Engineer: The target is a multiubiquitin domain-containing protein from Enterobacteriaceae, possibly just one domain of it: MLGKITPSLTGATVKSLAECDFDSNDVWLEMKNEKDKLITDHEHIDLTQPNVERLYTQETSINIIVNAKMRVVNRRVISYWDVVHLAYEHAENKETSIYSVDYAKGPISNPEGSMVDGQYVQLTDGMIFYVTQTDKS

The starting design is a 63-residue minibinder: MPPYLYLALKKEKGRAYIETFDIKTSLEEVKKKFIKKLKISEKELKNYTIKRLDGAGNRKTVQ

Predicted complex (target, then binder):
Amino acid sequence: MLGKITPSLTGATVKSLAECDFDSNDVWLEMKNEKDKLITDHEHIDLTQPNVERLYTQETSINIIVNAKMRVVNRRVISYWDVVHLAYEHAENKETSIYSVDYAKGPISNPEGSMVDGQYVQLTDGMIFYVTQTDKS
Amino acid sequence: MPPYLYLALKKEKGRAYIETFDIKTSLEEVKKKFIKKLKISEKELKNYTIKRLDGAGNRKTVQ
């Protein structure tokens, strides 16, 4: 019967139990002699693995570099316009201005790439963004 | 007899720690485990909210 129901434990389940904001908090699995693992909202957590030390939540604080300036971001996922505004605070979506966004040292699944309006990217610590403005006249 | 999942959430921060316990484990034993694991004092643990999740997914604040 269901006497041993361990609910399917995901990053989202942990955040819900902790009553924390999903966008500004991370779930981490601490392993002995290994780097802590980031657990995404949909990722299942197996606490029976060898070397598990702790499962915990932590407010997101990620150091990135935008046009050679260090920035601290408190979200794991940010949009194209979020990145553009980190480079150019007063940037506006105008027909006469185009912003090119490229990045390096991104997540393992997408370590380098470009962004266009409407796209989002997962941040990694030390991720580098290059934002350039091109005027069209 | 499903196992219980306990969460200790620091009241001023969103940081929470999760552990599993047998259903027979008393709350005092749960607190001692968190004290030891978090390396804090019993007084300091009072700055945490403790919640329990049973095997059916029901959750309850127990501190």

How does it sit?

Analyst: Its second strand pairs with a target strand, Ala16 and Ile18 making backbone hydrogen bonds to the target's Thr57 and Leu55. Binder Leu7, Leu53 and Arg59 meet Leu17 on a target helix, and binder Lys51 forms a salt bridge with the target's Glu19. All structures and binding effects here are computed, not measured.

Engineer: What does M1L/A16T/R59I do?

Analyst: Predicted affinity rises, and this becomes the working design. Thr16 keeps the backbone pairing and adds contact with target Ala18; threonine generally suits strands. Ile59 gives up arginine's hydrogen bond to target Ser16 but lies against Ser16, Leu17 and Glu19. Leu1 makes no lasting contact. The binder also repositions, so no single mutation can take the credit.

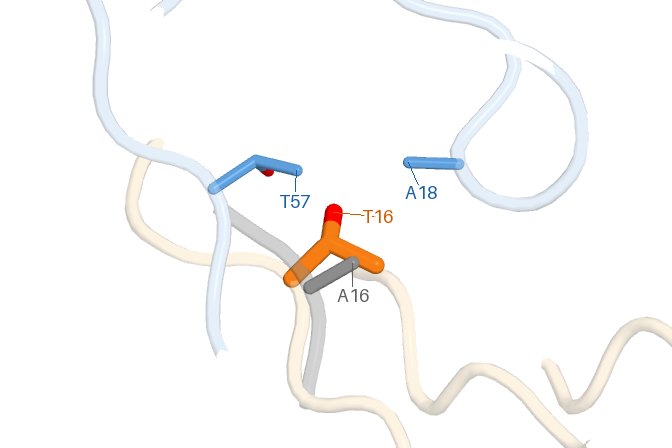
A16T beside target Ala18 and Thr57, with the old side chain gray, the new one orange and target residues blue. Each close-up shows one of several predicted models, with close polar atoms joined by dashes; the text counts only contacts that most of the models share.

Engineer: And A8E?

Analyst: It scores far below the working design. Ala8 rests against target Leu17, and with glutamate there is no reliable placement for the binder. A larger, charged group probably fits poorly beside that leucine.

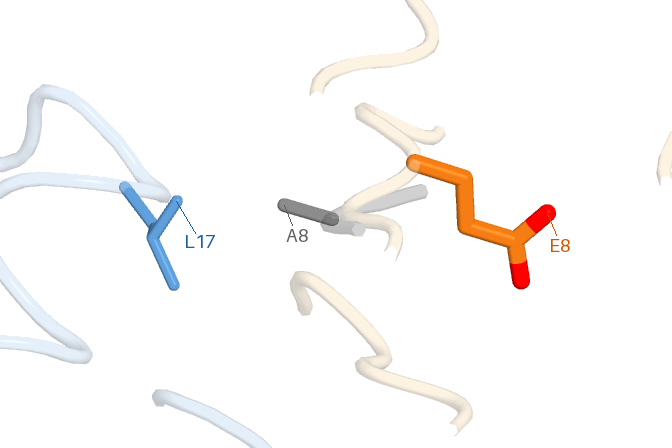
A8E with target Leu17.

Engineer: What about Y4I/L53E?

Analyst: It ranks much lower, with no dependable binding mode. Tyr4 has no stable contact to lose, and Leu53 only grazes target Thr13 and Leu17. Charge near that leucine may be costly, but either mutation could be responsible.

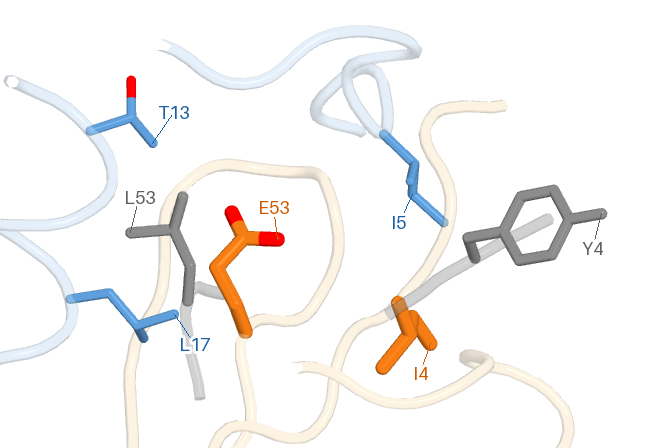
L53E and Y4I laid onto the earlier design's pose, with target Ile5, Thr13 and Leu17.

Engineer: How does A8R/K51F/R52A fare?

Analyst: Predicted affinity falls sharply, and the docking becomes uncertain. Phenylalanine cannot make Lys51's salt bridge to target Glu19, arginine brings bulk and charge where Ala8 meets target Leu17, and Arg52 only brushes that leucine. Their effects cannot be separated.

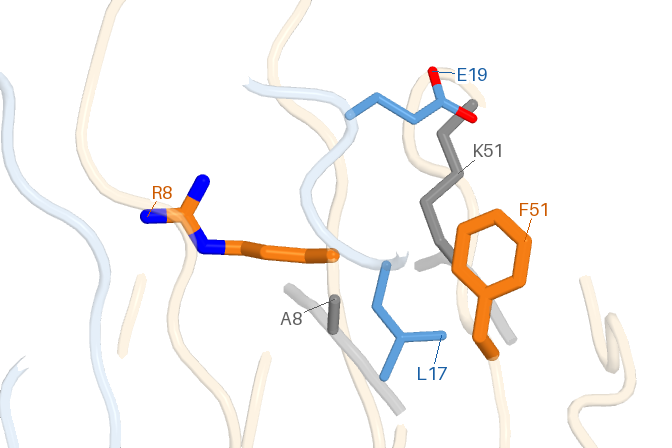
K51F and A8R with target Leu17 and Glu19.

Engineer: What happens with R15Y?

Analyst: It is expected to hurt badly. Arg15 lies along target Tyr56 and hydrogen-bonds to Gln58, while the tyrosine variant finds no convincing position. A rigid ring presumably cannot copy arginine's flexible reach and polar tip.

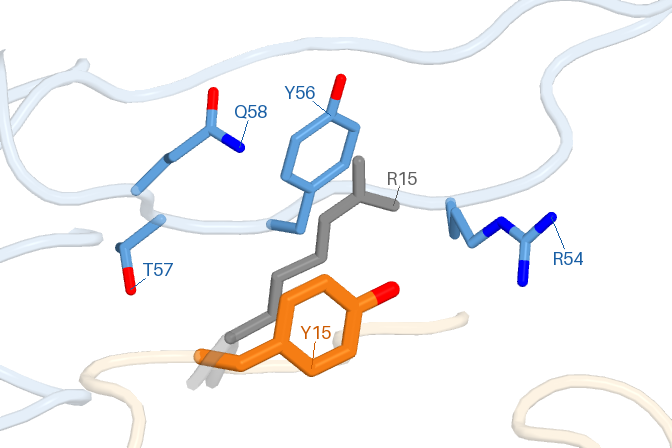
R15Y with target Arg54, Tyr56, Thr57 and Gln58.

Engineer: And K10M/L53D?

Analyst: That ranks lower. Methionine loses Lys10's hydrogen bond to the backbone of target Ala18. Asp53 gains one to target Ser8, but the binder moves, and its Arg15 lets go of target Gln58. The new bond apparently does not cover the losses.

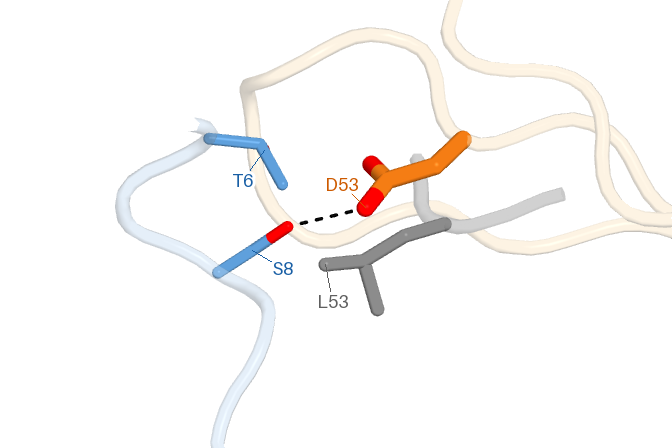
L53D with target Thr6 and Ser8, the old binder laid onto the new pose.

Engineer: What does P3E/K24E give?

Analyst: It scores above the working design and replaces it. Glu3 lightly touches target Gly3 and Lys4, where proline had no lasting contact, and Glu24 stays out of the interface. Binder Thr20 and Lys37 gain contacts with target Leu47 and Arg54. Negative charge near Lys4 may contribute, though neither mutation is isolated.

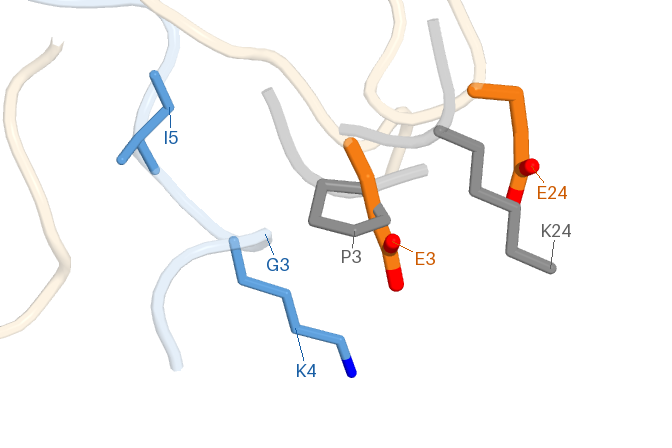
P3E and K24E with target Gly3, Lys4 and Ile5.

Engineer: What about P2N?

Analyst: It is predicted to strengthen binding greatly and is carried forward. Neither residue holds on to the target, so the effect looks indirect; removing proline may free the N-terminal backbone. The binder resettles: its Leu7 and Leu9 now press on target Leu17, and its Glu19 forms a salt bridge with target Arg54, while its Tyr6 and Ala8 lose contacts.

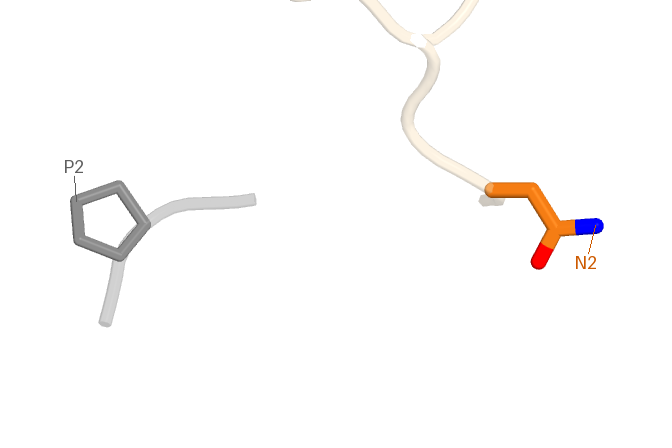
P2N, the old binder laid onto the new pose, with no target residue close enough to draw.

Engineer: How about Y4W/R15Y/I18Y?

Analyst: It ranks far lower, with no trustworthy complex. Tyrosine may be too big where Ile18 nestles against target Val14 and Leu55, and Tyr4 only skims target Ile5. But R15Y is already damaging alone, so the other mutations are hard to judge.

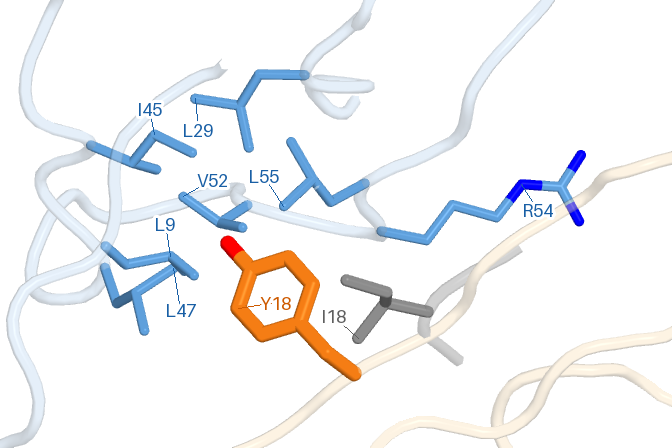
I18Y with target Leu9, Leu47, Val52 and Leu55 among its neighbors.

Engineer: And F21L/L53S?

Analyst: Predicted affinity drops steeply. Leu21 misses target Leu47, which phenylalanine reaches, and Ser53 loses leucine's light contacts with target Ile5, Leu9 and Thr13. The binder shifts and its salt bridge to target Arg54 breaks. Shrinking both side chains probably leaves nonpolar surface uncovered.

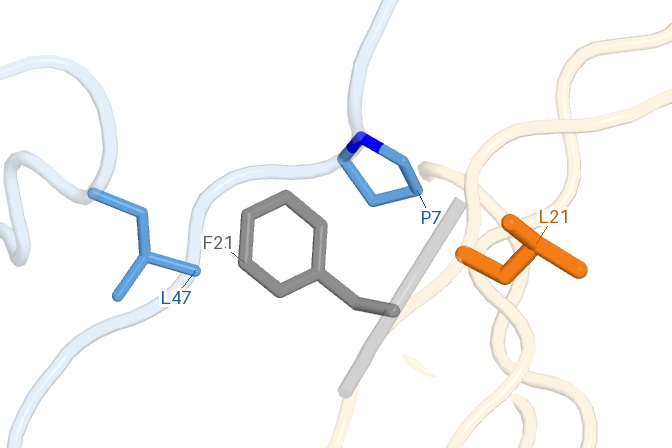
F21L with target Pro7 and Leu47.

Engineer: What comes of L5I/L7F?

Analyst: It scores well below the working design. Ile5 meets target Leu9, and Phe7 keeps leucine's contact with target Leu17. However, the binder moves, and its Leu9, Ile18 and Phe21 lose target Leu17, Val14 and Leu47, respectively. Shape seems to matter as well as hydrophobicity.

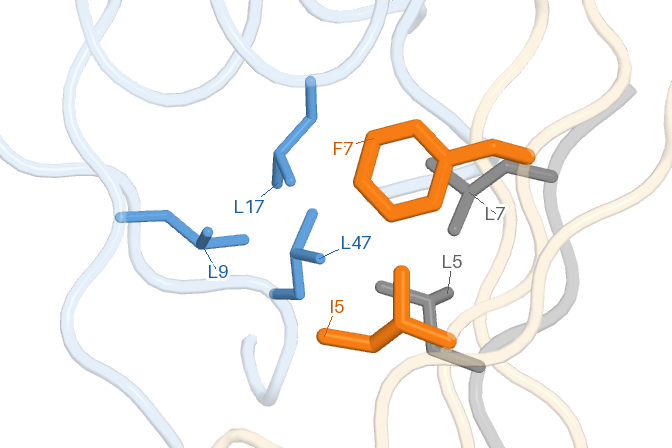
L5I and L7F with target Leu9, Leu17 and Leu47, the old binder laid onto the new pose.

Engineer: What about L9F/K51M/L53H?

Analyst: This is predicted to weaken binding severely. Phe9 and Met51 still contact target Leu17, and His53 reaches target Pro7. Yet methionine can make neither Lys51's hydrogen bond to the Leu17 backbone nor its salt bridge to target Glu19. That is a plausible cause, though binder Leu7 also comes off Leu17.

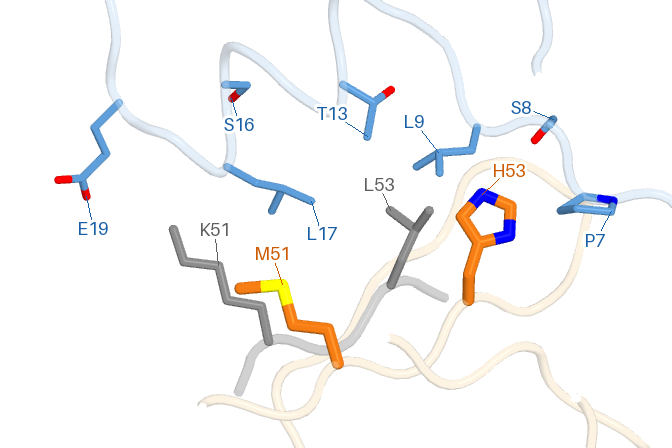
K51M and L53H with target Pro7, Leu17 and Glu19 among their neighbors.

Engineer: And G14H/K51Q?

Analyst: It ranks much lower. Gly14 only grazes target Thr57, whereas His14 makes a backbone hydrogen bond to target Glu59. But neutral Gln51 loses the salt bridge and hardly reaches target Leu17. The repositioned binder also puts its Lys37 near the like charge of target Arg54.

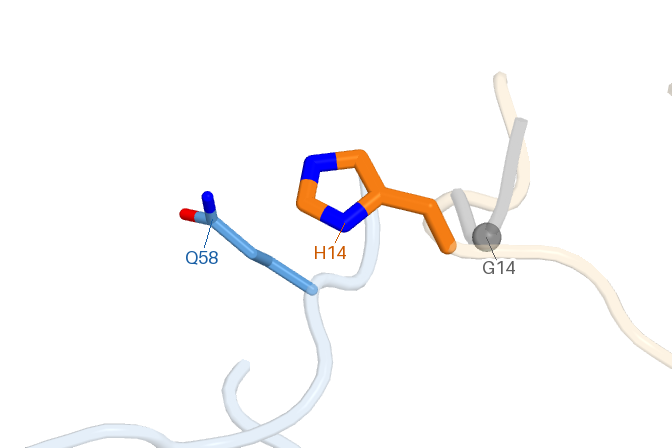
G14H with target Gln58.

Engineer: What does E3S do?

Analyst: Predicted affinity falls a long way. Ser3 hydrogen-bonds to the backbone of target Ile5, which glutamate only brushes. The binder shifts, however, and its Phe21, Ile23 and Ile59 lose target Leu47, Ile5 and Ser16. The new bond may favor a position that fits worse elsewhere.

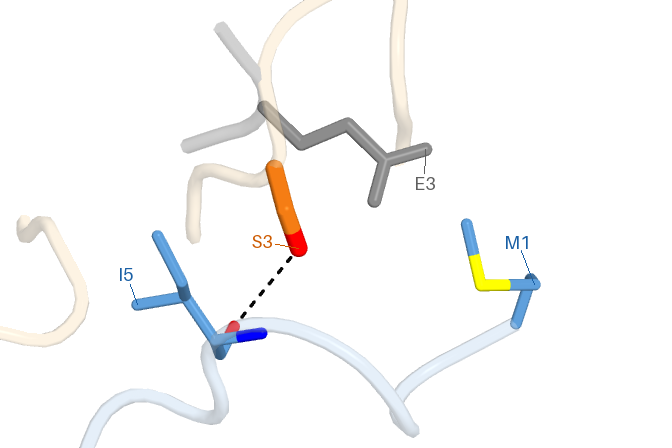
E3S with target Met1 and Ile5.

Engineer: How does L9I/K11M/R15Y compare?

Analyst: It scores far below the working design and has no credible docking. Isoleucine changes the branching where binder Leu9 meets target Leu17, while Lys11 has no stable contact. Replacing Arg15, which rests on target Tyr56 and Gln58, could explain the result by itself.

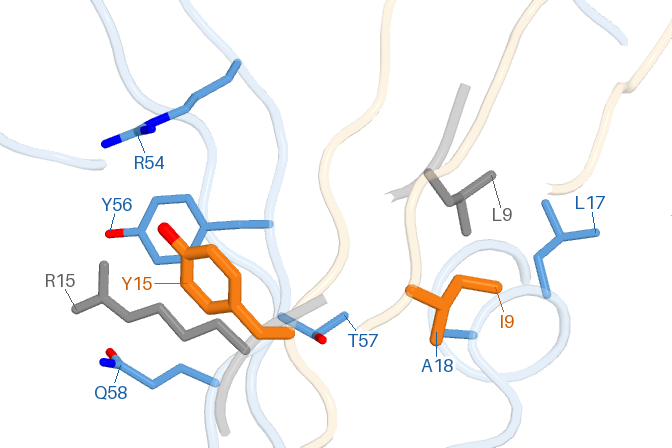
R15Y and L9I with target Leu17, Ala18, Tyr56 and Gln58 among their neighbors.

Engineer: And I18E?

Analyst: It is expected to hurt greatly, leaving the binder's placement unresolved. Ile18 pairs with the backbone of target Leu55 and tucks against Val14 and Leu55. Glutamate would probably bury a charge among those nonpolar side chains.

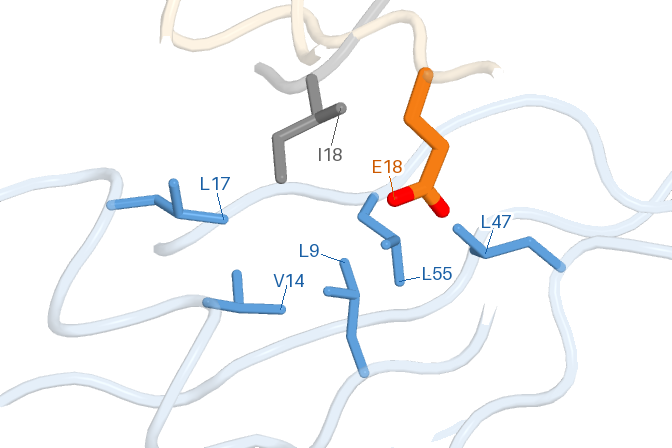
I18E laid onto the earlier design's pose, with target Leu9, Val14, Leu17, Leu47 and Leu55.

Engineer: What about N2K?

Analyst: It ranks about level, so the working design keeps Asn2. Neither residue engages the target consistently, though binder Leu53 settles against target Thr13. This suggests the earlier gain comes from losing proline more than from adding asparagine.

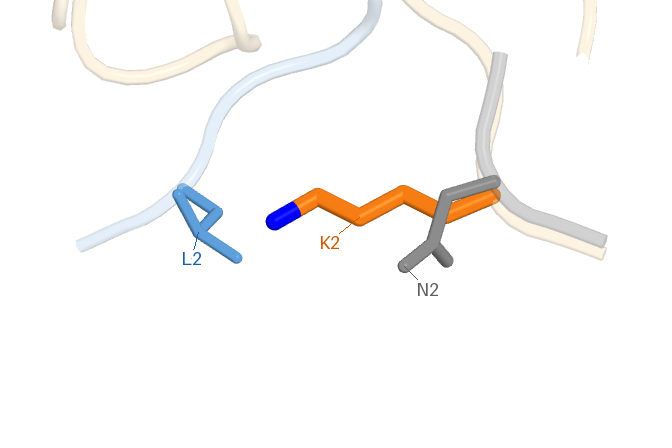
N2K with target Leu2.

Engineer: And E19Q/K51G/L53H?

Analyst: It is predicted to weaken binding markedly. Gln19 still lies against target Arg54 but loses the salt bridge. Gly51 gives up all of lysine's contacts with target Leu17 and Glu19, and His53 only skims Leu17 as the binder moves. Losing both charge pairs is a likely cause.

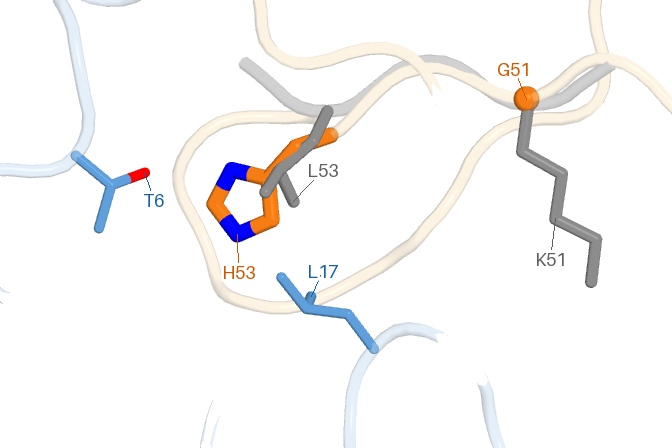
L53H and K51G with target Thr6 and Leu17, the old binder laid onto the new pose.

Engineer: Which design is best overall?

Analyst: The one carrying M1L/P2N/P3E/A16T/K24E/R59I, which ranks far above the start and has a confidently predicted interface: LNEYLYLALKKEKGRTYIETFDIETSLEEVKKKFIKKLKISEKELKNYTIKRLDGAGNIKTVQ

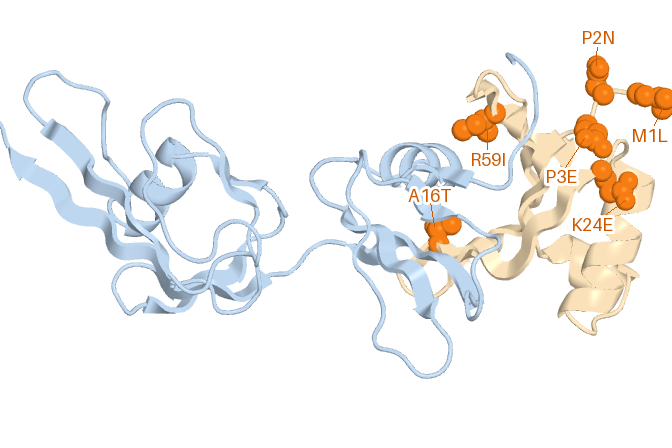
The whole final complex, with the target pale blue, the binder pale orange and side chains that differ from the start as orange spheres.

Engineer: So what does this target want from a binder?

Analyst: The predictions favor a strand that pairs with target Leu55 and Thr57 through binder positions 18 and 16. Along it, they favor arginine at 15 over target Tyr56 and Gln58, threonine at 16 beside Ala18, tyrosine at 17 on Arg54 and Tyr56, and nonpolar isoleucine at 18 against Val14 and Leu55. Binder Phe21 and Ile23 extend the contact to target Leu47 and Ile5.

Target Leu17 is covered by aliphatic side chains at binder 7, 9 and 59. Salt bridges join binder Lys51 to target Glu19 and binder Glu19 to target Arg54. Near the binder's N-terminus, the predictions prefer asparagine or lysine to proline at 2, and glutamate to serine at 3.

They disfavor glutamate at 8 or 18 and tyrosine at 15. Every design replacing Lys51 or Leu53 also ranks lower, though always with other mutations present. Finally, a new hydrogen bond is not expected to help if it comes at the cost of the existing fit.